# Pairing a minibinder with the strands of an SH3b domain-containing protein

Exposed strands pose a double problem for a binder: it must meet their backbone hydrogen-bonding groups while fitting its side chains among oily and charged neighbors. Here that surface belongs to an SH3b domain-containing protein from Rhizobiaceae, and the partner is a 72-residue minibinder. All structures and binding effects are computed, and none has been tested experimentally.

Target sequence: MASMIVQMSCALLSWLALENCEGSRKNLPAPVADARSVGRVTGLAIPRFVSLKSGAARLRIGPSTDYPIIWLYVTPGLPLEVVEESGNWRMVRDADGTTGWMSAALLSGQRTATVGSWLQTNTALRTAPAPAASERARLQGGVLVRLDHCDGTWCEVTIRRHGLAGYVRQVDLWGVYRNEVVG

Starting binder: LLDYIGKIKIETDEDSDEDTKEEVNPNFDPEEVPPGEEHNLPGILKITKPGETEPTEQNVTVEFLRIEIILS

The predicted pose of the binder on its target:
Amino acid sequence: MASMIVQMSCALLSWLALENCEGSRKNLPAPVADARSVGRVTGLAIPRFVSLKSGAARLRIGPSTDYPIIWLYVTPGLPLEVVEESGNWRMVRDADGTTGWMSAALLSGQRTATVGSWLQTNTALRTAPAPAASERARLQGGVLVRLDHCDGTWCEVTIRRHGLAGYVRQVDLWGVYRNEVVG
Amino acid sequence: LLDYIGKIKIETDEDSDEDTKEEVNPNFDPEEVPPGEEHNLPGILKITKPGETEPTEQNVTVEFLRIEIILS
């Protein structure tokens, strides 16, 4: 996502000076919204979040086994964002902004997320989807959760390794779009 | 409670697919890594291709993040 942050620098905003960064209209996540583009291979939205199935997953420079591998992911369930499709290959982006091509066979539609690394502290895992609800735990940036349900504001999540479940603010998660309904 | 996320930078050209088995052994103690920041730490990648019994090994750099969950 670093490239988008750079794009939000002054040049693009100057363009929008026509409308005075009322960009609230333009800031609708519509450009990233599901309805913007439909993958011709799958019929699913692009971009969209997916997760790694299990085991190790190779990330390549291009969409075939002839292209060099640049990263090996070793975290089952890691959320990735599909941004392009080509045959049996998907261009994915990770939470660090790294992009590359991965075989679709390594990806699952199961939804997961990580706690946002942009948080300078941590976020609460709460007993109910409300700001005043009791905290069950505090989750550092990077914690991997399964998304059982998201209503656009709160996600109900599970952390299987530790037997934890509860609610996290949706804006604190990487792996789900703002205002997106999941489950 | 502690969790981990990692990915490995591959510096050797290798042709492989989803049928190849990879195992990563840290050459560091994960319990000694300070939480909260990414670290680039040494590891050993073992690769076993389909139909082969002997893995090959190579040194790799593991991007490793140790993560805290603090129970209430």

The binder's first strand pairs with target Leu72 and Val74, and its fourth with target Arg138 and Gln140. Each round mutates the working design, the best variant so far, and is compared with it.

## The fourth strand

Round 1. What does I67S do in the binder's fourth strand?

Result: It is predicted to improve binding greatly and is carried forward. Binder Ile67 lies against target Gln140, Gly142 and Val143. Serine keeps the Val143 contact and hydrogen-bonds to the backbone of target Gly141, suggesting that a small polar group suits this glycine-rich stretch. Binder Asp3 also shifts from target His162 to Val143 and Leu144.

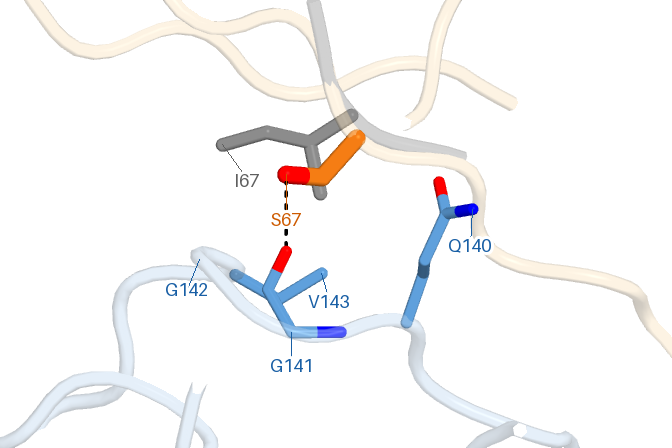
I67S beside target Gln140 through Val143, with the old side chain gray, the new one orange and target residues blue. These views use one predicted model apiece and draw its polar contacts as dashes; only those that persist from model to model count as bonds in the text.

Round 2. How does E68H/I69R fare just along the strand?

Result: The pair scores far below the working design and is dropped. Binder Glu68 pairs with the backbone of target Gln140, while binder Ile69 nestles among target Leu139, Val143, Ile159 and His162. The variant cannot be placed reliably, so its contacts are unknown. Forcing arginine into a largely hydrophobic patch is a plausible cause, although neither mutation is tested alone.

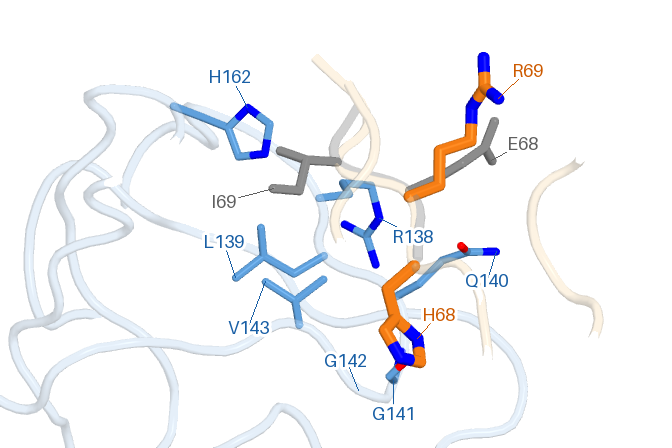
E68H/I69R with target Arg138 through Val143 and His162.

## The first and second strands

Round 3. What follows from G6A/I8V in the first strand?

Result: The calculation favors the pair, and both mutations stay. Binder Ala6 preserves glycine's backbone hydrogen bonds to target Val74 and Thr75. Binder Val8 keeps the backbone bond to target Leu72 but loses isoleucine's packing there. These contacts do not explain the gain.

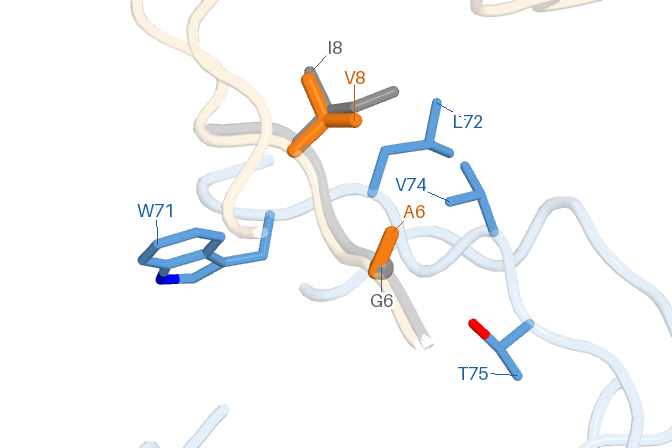
G6A/I8V with target Trp71, Leu72, Val74 and Thr75.

Round 4. What is the effect of E22V in the second strand?

Result: It is predicted to be neutral and is not adopted. Binder Glu22 touches target Arg58 and forms a salt bridge with it, whereas valine rests against target Leu72. The hydrophobic contact may compensate for the lost ion pair.

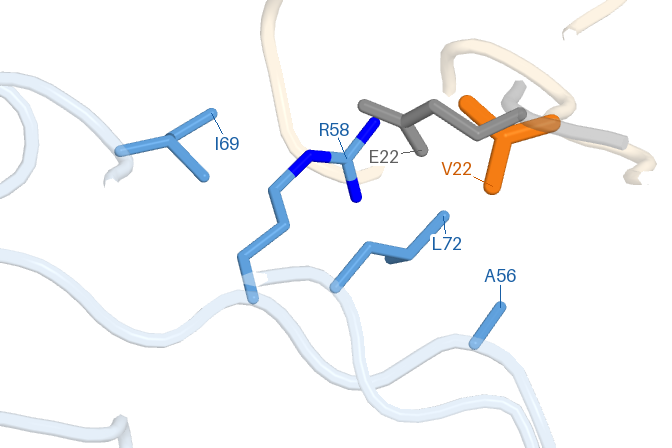
E22V with target Ala56, Arg58, Ile69 and Leu72.

Round 5. How does K9Y/D15T/E22D/L71D, spread over three strands and a loop, compare?

Result: The set is predicted to impair binding and is discarded. Binder Tyr9 contacts target Trp71 as lysine does, and binder Asp22 retains the salt bridge to target Arg58. Binder Thr15 removes a negative charge near target Asp66 but finds no stable partner. Binder Asp71 only grazes target Leu164, against which leucine packs. A carboxylate beside that oily residue may be costly, but the mutations cannot be separated.

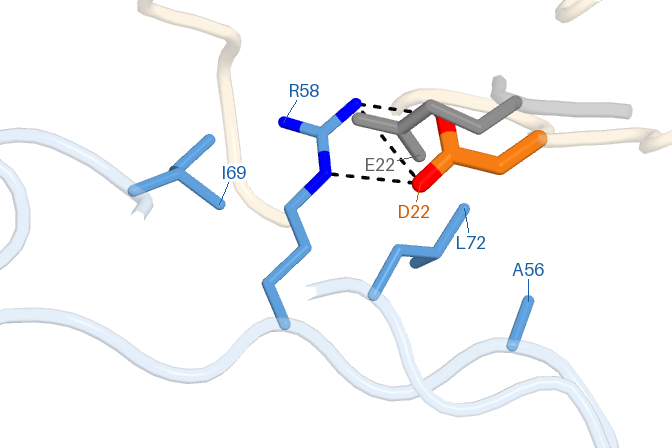
E22D with target Ala56, Arg58, Ile69 and Leu72.

Round 6. What happens with A6L/E22K in the first and second strands?

Result: This variant scores below the working design and is set aside. Binder Leu6 keeps alanine's backbone bonds and adds contact with target Val74. Binder Lys22 replaces the salt bridge to target Arg58 with a like-charge pairing, and binder Lys7 loses its hydrogen bond to target Thr98. Repulsion, bulk at position 6, or both could be responsible.

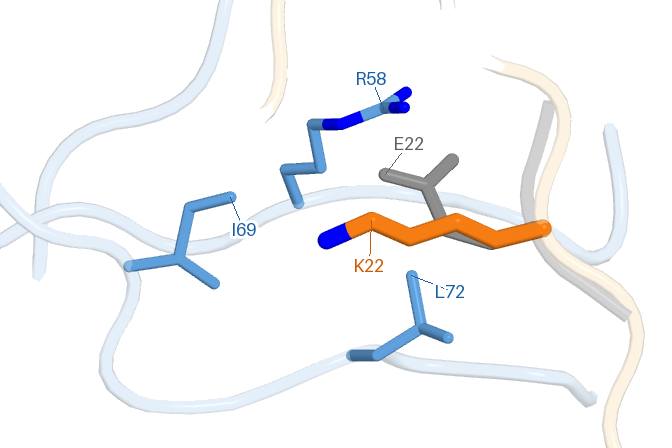
E22K with target Arg58, Ile69 and Leu72.

## The binder's C-terminal tip

Round 7. What does S72L do at the end of the chain?

Result: Predicted binding is essentially unchanged, so serine stays. Leucine preserves the backbone pairing with target Arg136 and spreads across target Glu135 through Arg138, but gives up serine's hydrogen bond to the Glu135 backbone. The two effects may cancel.

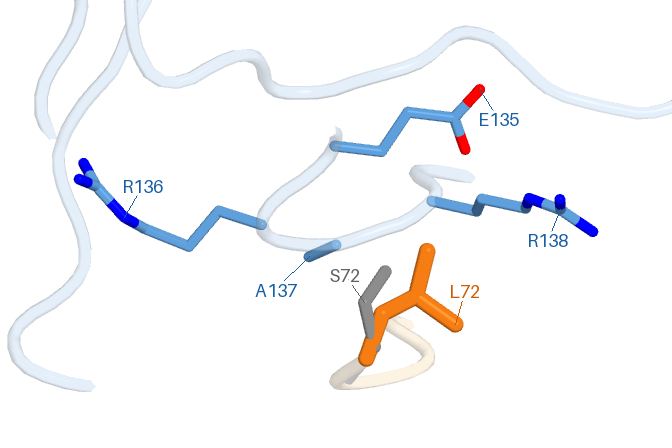
S72L with target Glu135, Arg136, Ala137 and Arg138.

Round 8. And L71P, one position earlier?

Result: It scores about level with the working design and is not kept. Binder Leu71 leans on target Leu164, while proline merely brushes target Arg136 and Ala137. The leucine contact therefore seems dispensable, and its loss alone is unlikely to explain round 5.

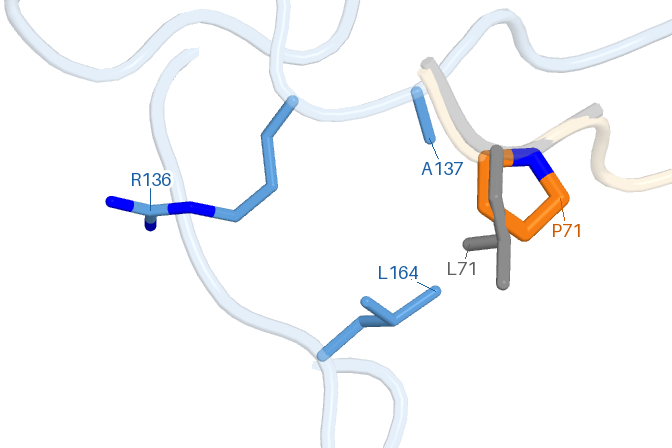
L71P with target Arg136, Ala137 and Leu164.

## The loops and neighboring strand positions

Round 9. How does A6L/E18Q/G36L/E38W, combining a first-strand mutation with three in loops, fare?

Result: It is predicted to be strongly deleterious and is rejected. Binder Leu6 touches target Val74 but loses alanine's backbone bond to it, and binder Gln18 loses glutamate's backbone bond to target Arg58. Binder Leu36 makes fuller contact with target Gln140 than glycine does, while binder Trp38 replaces a like charge near target Asp96 with packing. Elsewhere, binder Ile10 stops packing against target Ile70 and Trp71, and binder Lys7 loses target Thr98. The first strand may be poorly seated, though no single mutation can be blamed.

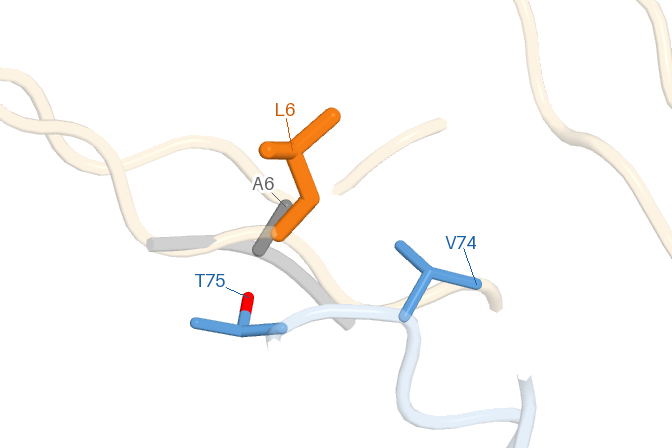
A6L with target Val74 and Thr75.

Round 10. What comes of D15I in the loop after the first strand?

Result: It is predicted to be beneficial and joins the working design. Binder Asp15 sits near target Asp66, another negative charge. Isoleucine instead lies against target Ile69 and makes a backbone hydrogen bond to target Arg58. Relief of repulsion and these new contacts probably outweigh some packing lost elsewhere, including that between binder Val24 and target Val74.

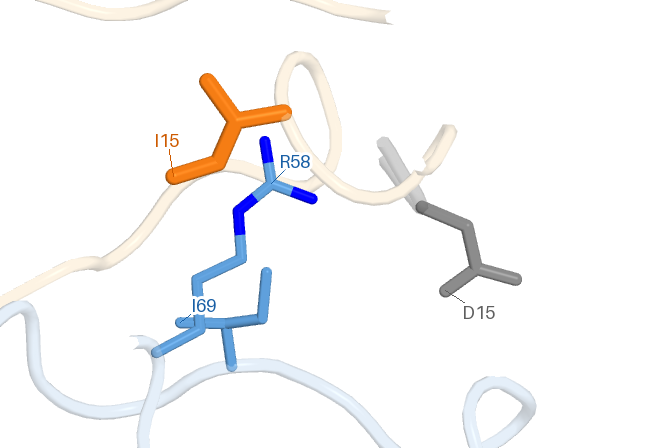
D15I with target Arg58 and Ile69, the old binder superimposed on the new pose.

Round 11. What does L2F/E38K do in the first strand and a loop?

Result: The pair scores above the working design and replaces it. Binder Lys38 forms a salt bridge with target Asp96, where glutamate presents a like charge. Binder Phe2 keeps leucine's backbone bond to target His162 and adds one to target Arg161. The charge reversal is an appealing explanation, but it is not tested separately.

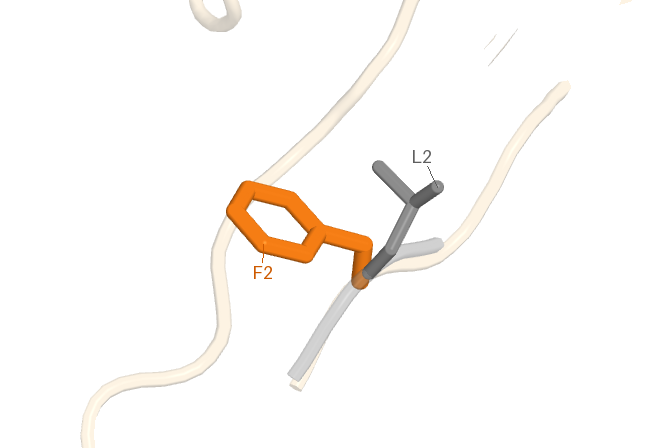
L2F, with no target residue near enough to be drawn.

## Along the first strand and its flanks

Round 12. How does the first strand respond to K9P?

Result: The calculation is indifferent, and lysine remains. Both residues contact target Trp71. Proline often disrupts strands because it lacks a backbone NH, but here binder residues 8 and 10 supply the neighboring backbone bonds to the target, which may explain the tolerance.

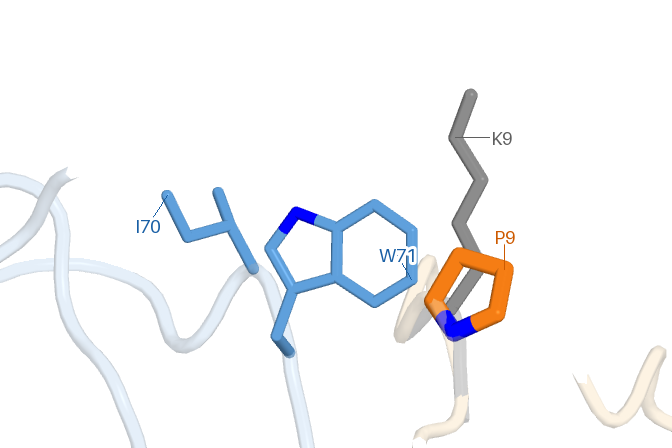
K9P with target Ile70 and Trp71.

Round 13. What about A6Y in the same strand?

Result: Tyrosine is disfavored by the calculation, so alanine stays. The backbone bond to target Thr75 persists, and the ring adds contact with target Val74. However, binder Ile5 shifts from target Thr75 to Gly142, and binder Ile15 loses its bond to target Arg58. Together with both Leu6 variants, this suggests that bulk here disturbs the wider fit.

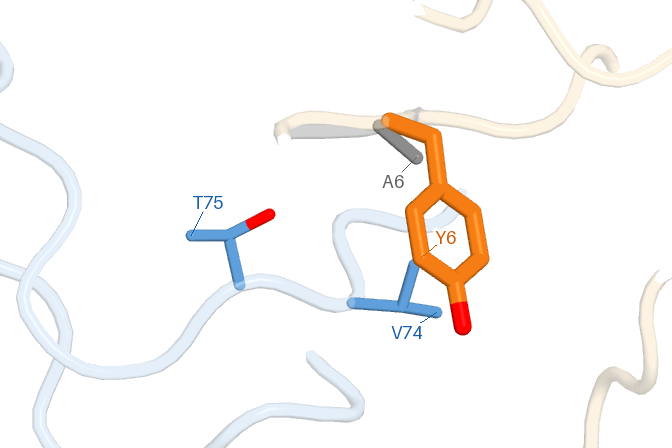
A6Y with target Val74 and Thr75.

Round 14. What is the effect of D3M near the binder's N terminus?

Result: The mutation is predicted to be neutral and is left out. Binder Asp3 forms a salt bridge with target Arg161 and a hydrogen bond to target His162. Methionine exchanges these for packing against target Val143, Leu144 and Arg161, apparently an even trade.

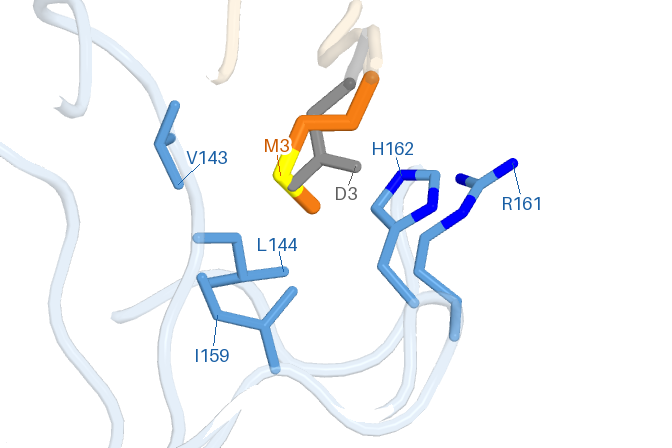
D3M with target Val143, Leu144, Ile159, Arg161 and His162.

Round 15. How does F2Y/S16N/E22V/V24M, spanning the first two strands and their connecting loop, compare?

Result: The combination is predicted to improve binding and is adopted. Binder Asn16 turns serine's glancing contacts into a backbone bond to target Arg60 and a hydrogen bond to the backbone of target Thr65. Binder Met24 reaches target Val74, whereas valine only skims target Leu72. Meanwhile, binder Tyr2 loses the backbone bond to target Arg161, and binder Val22 gives up the salt bridge to target Arg58. The new contacts may outweigh these losses, but individual credit cannot be assigned.

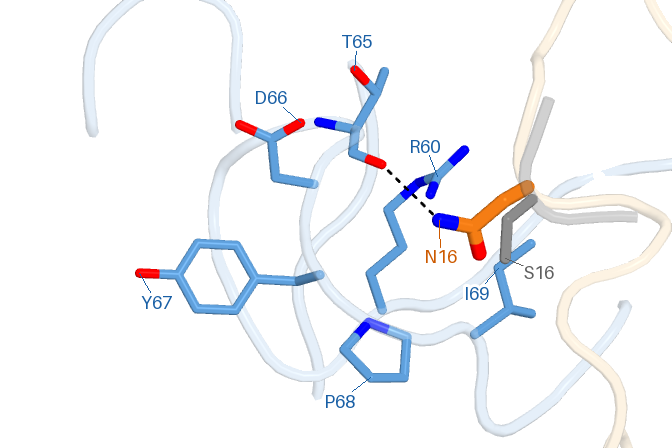
S16N with target Arg60 and Thr65 through Ile69.

## The interface as a whole

The round 15 variant is the best overall, scoring far above the start with a confidently modeled interface. It differs from the start by L2Y/G6A/I8V/D15I/S16N/E22V/V24M/E38K/I67S.

Final binder: LYDYIAKVKIETDEINDEDTKVEMNPNFDPEEVPPGEKHNLPGILKITKPGETEPTEQNVTVEFLRSEIILS

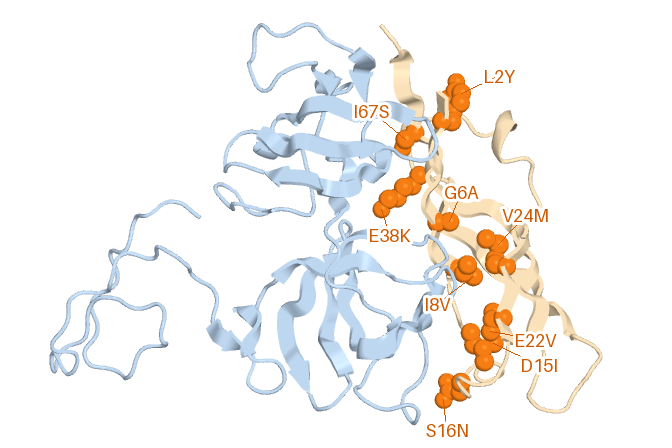
The final complex, with the target pale blue, the binder pale orange and side chains that differ from the start as orange spheres.

The predictions favor a binder that pairs backbones along two stretches of the target. On the fourth strand, they favor small, polar Ser67 beside target Gly141 and retaining hydrophobic Ile69 against target Leu139, Val143 and Ile159. Along the first, they favor compact Ala6 together with Val8. Binder Lys7 bridges target Asp94 and Asp96, and binder Ile10 covers target Ile69, Trp71 and Leu72.

Around this core, the calculation prefers hydrophobic Ile15 to an acid near target Asp66. Favored combinations also give the binder positive Lys38 opposite target Asp96, hydrogen-bonding Asn16 and long, nonpolar Met24. Binder positions 3, 9, 22, 71 and 72 each tolerate the single substitution tried.

The predictions argue against bulk at binder position 6. Less certainly, because these changes arrive with others, they also argue against charge at binder position 69, an acid at 71 and a positive residue at 22 facing target Arg58.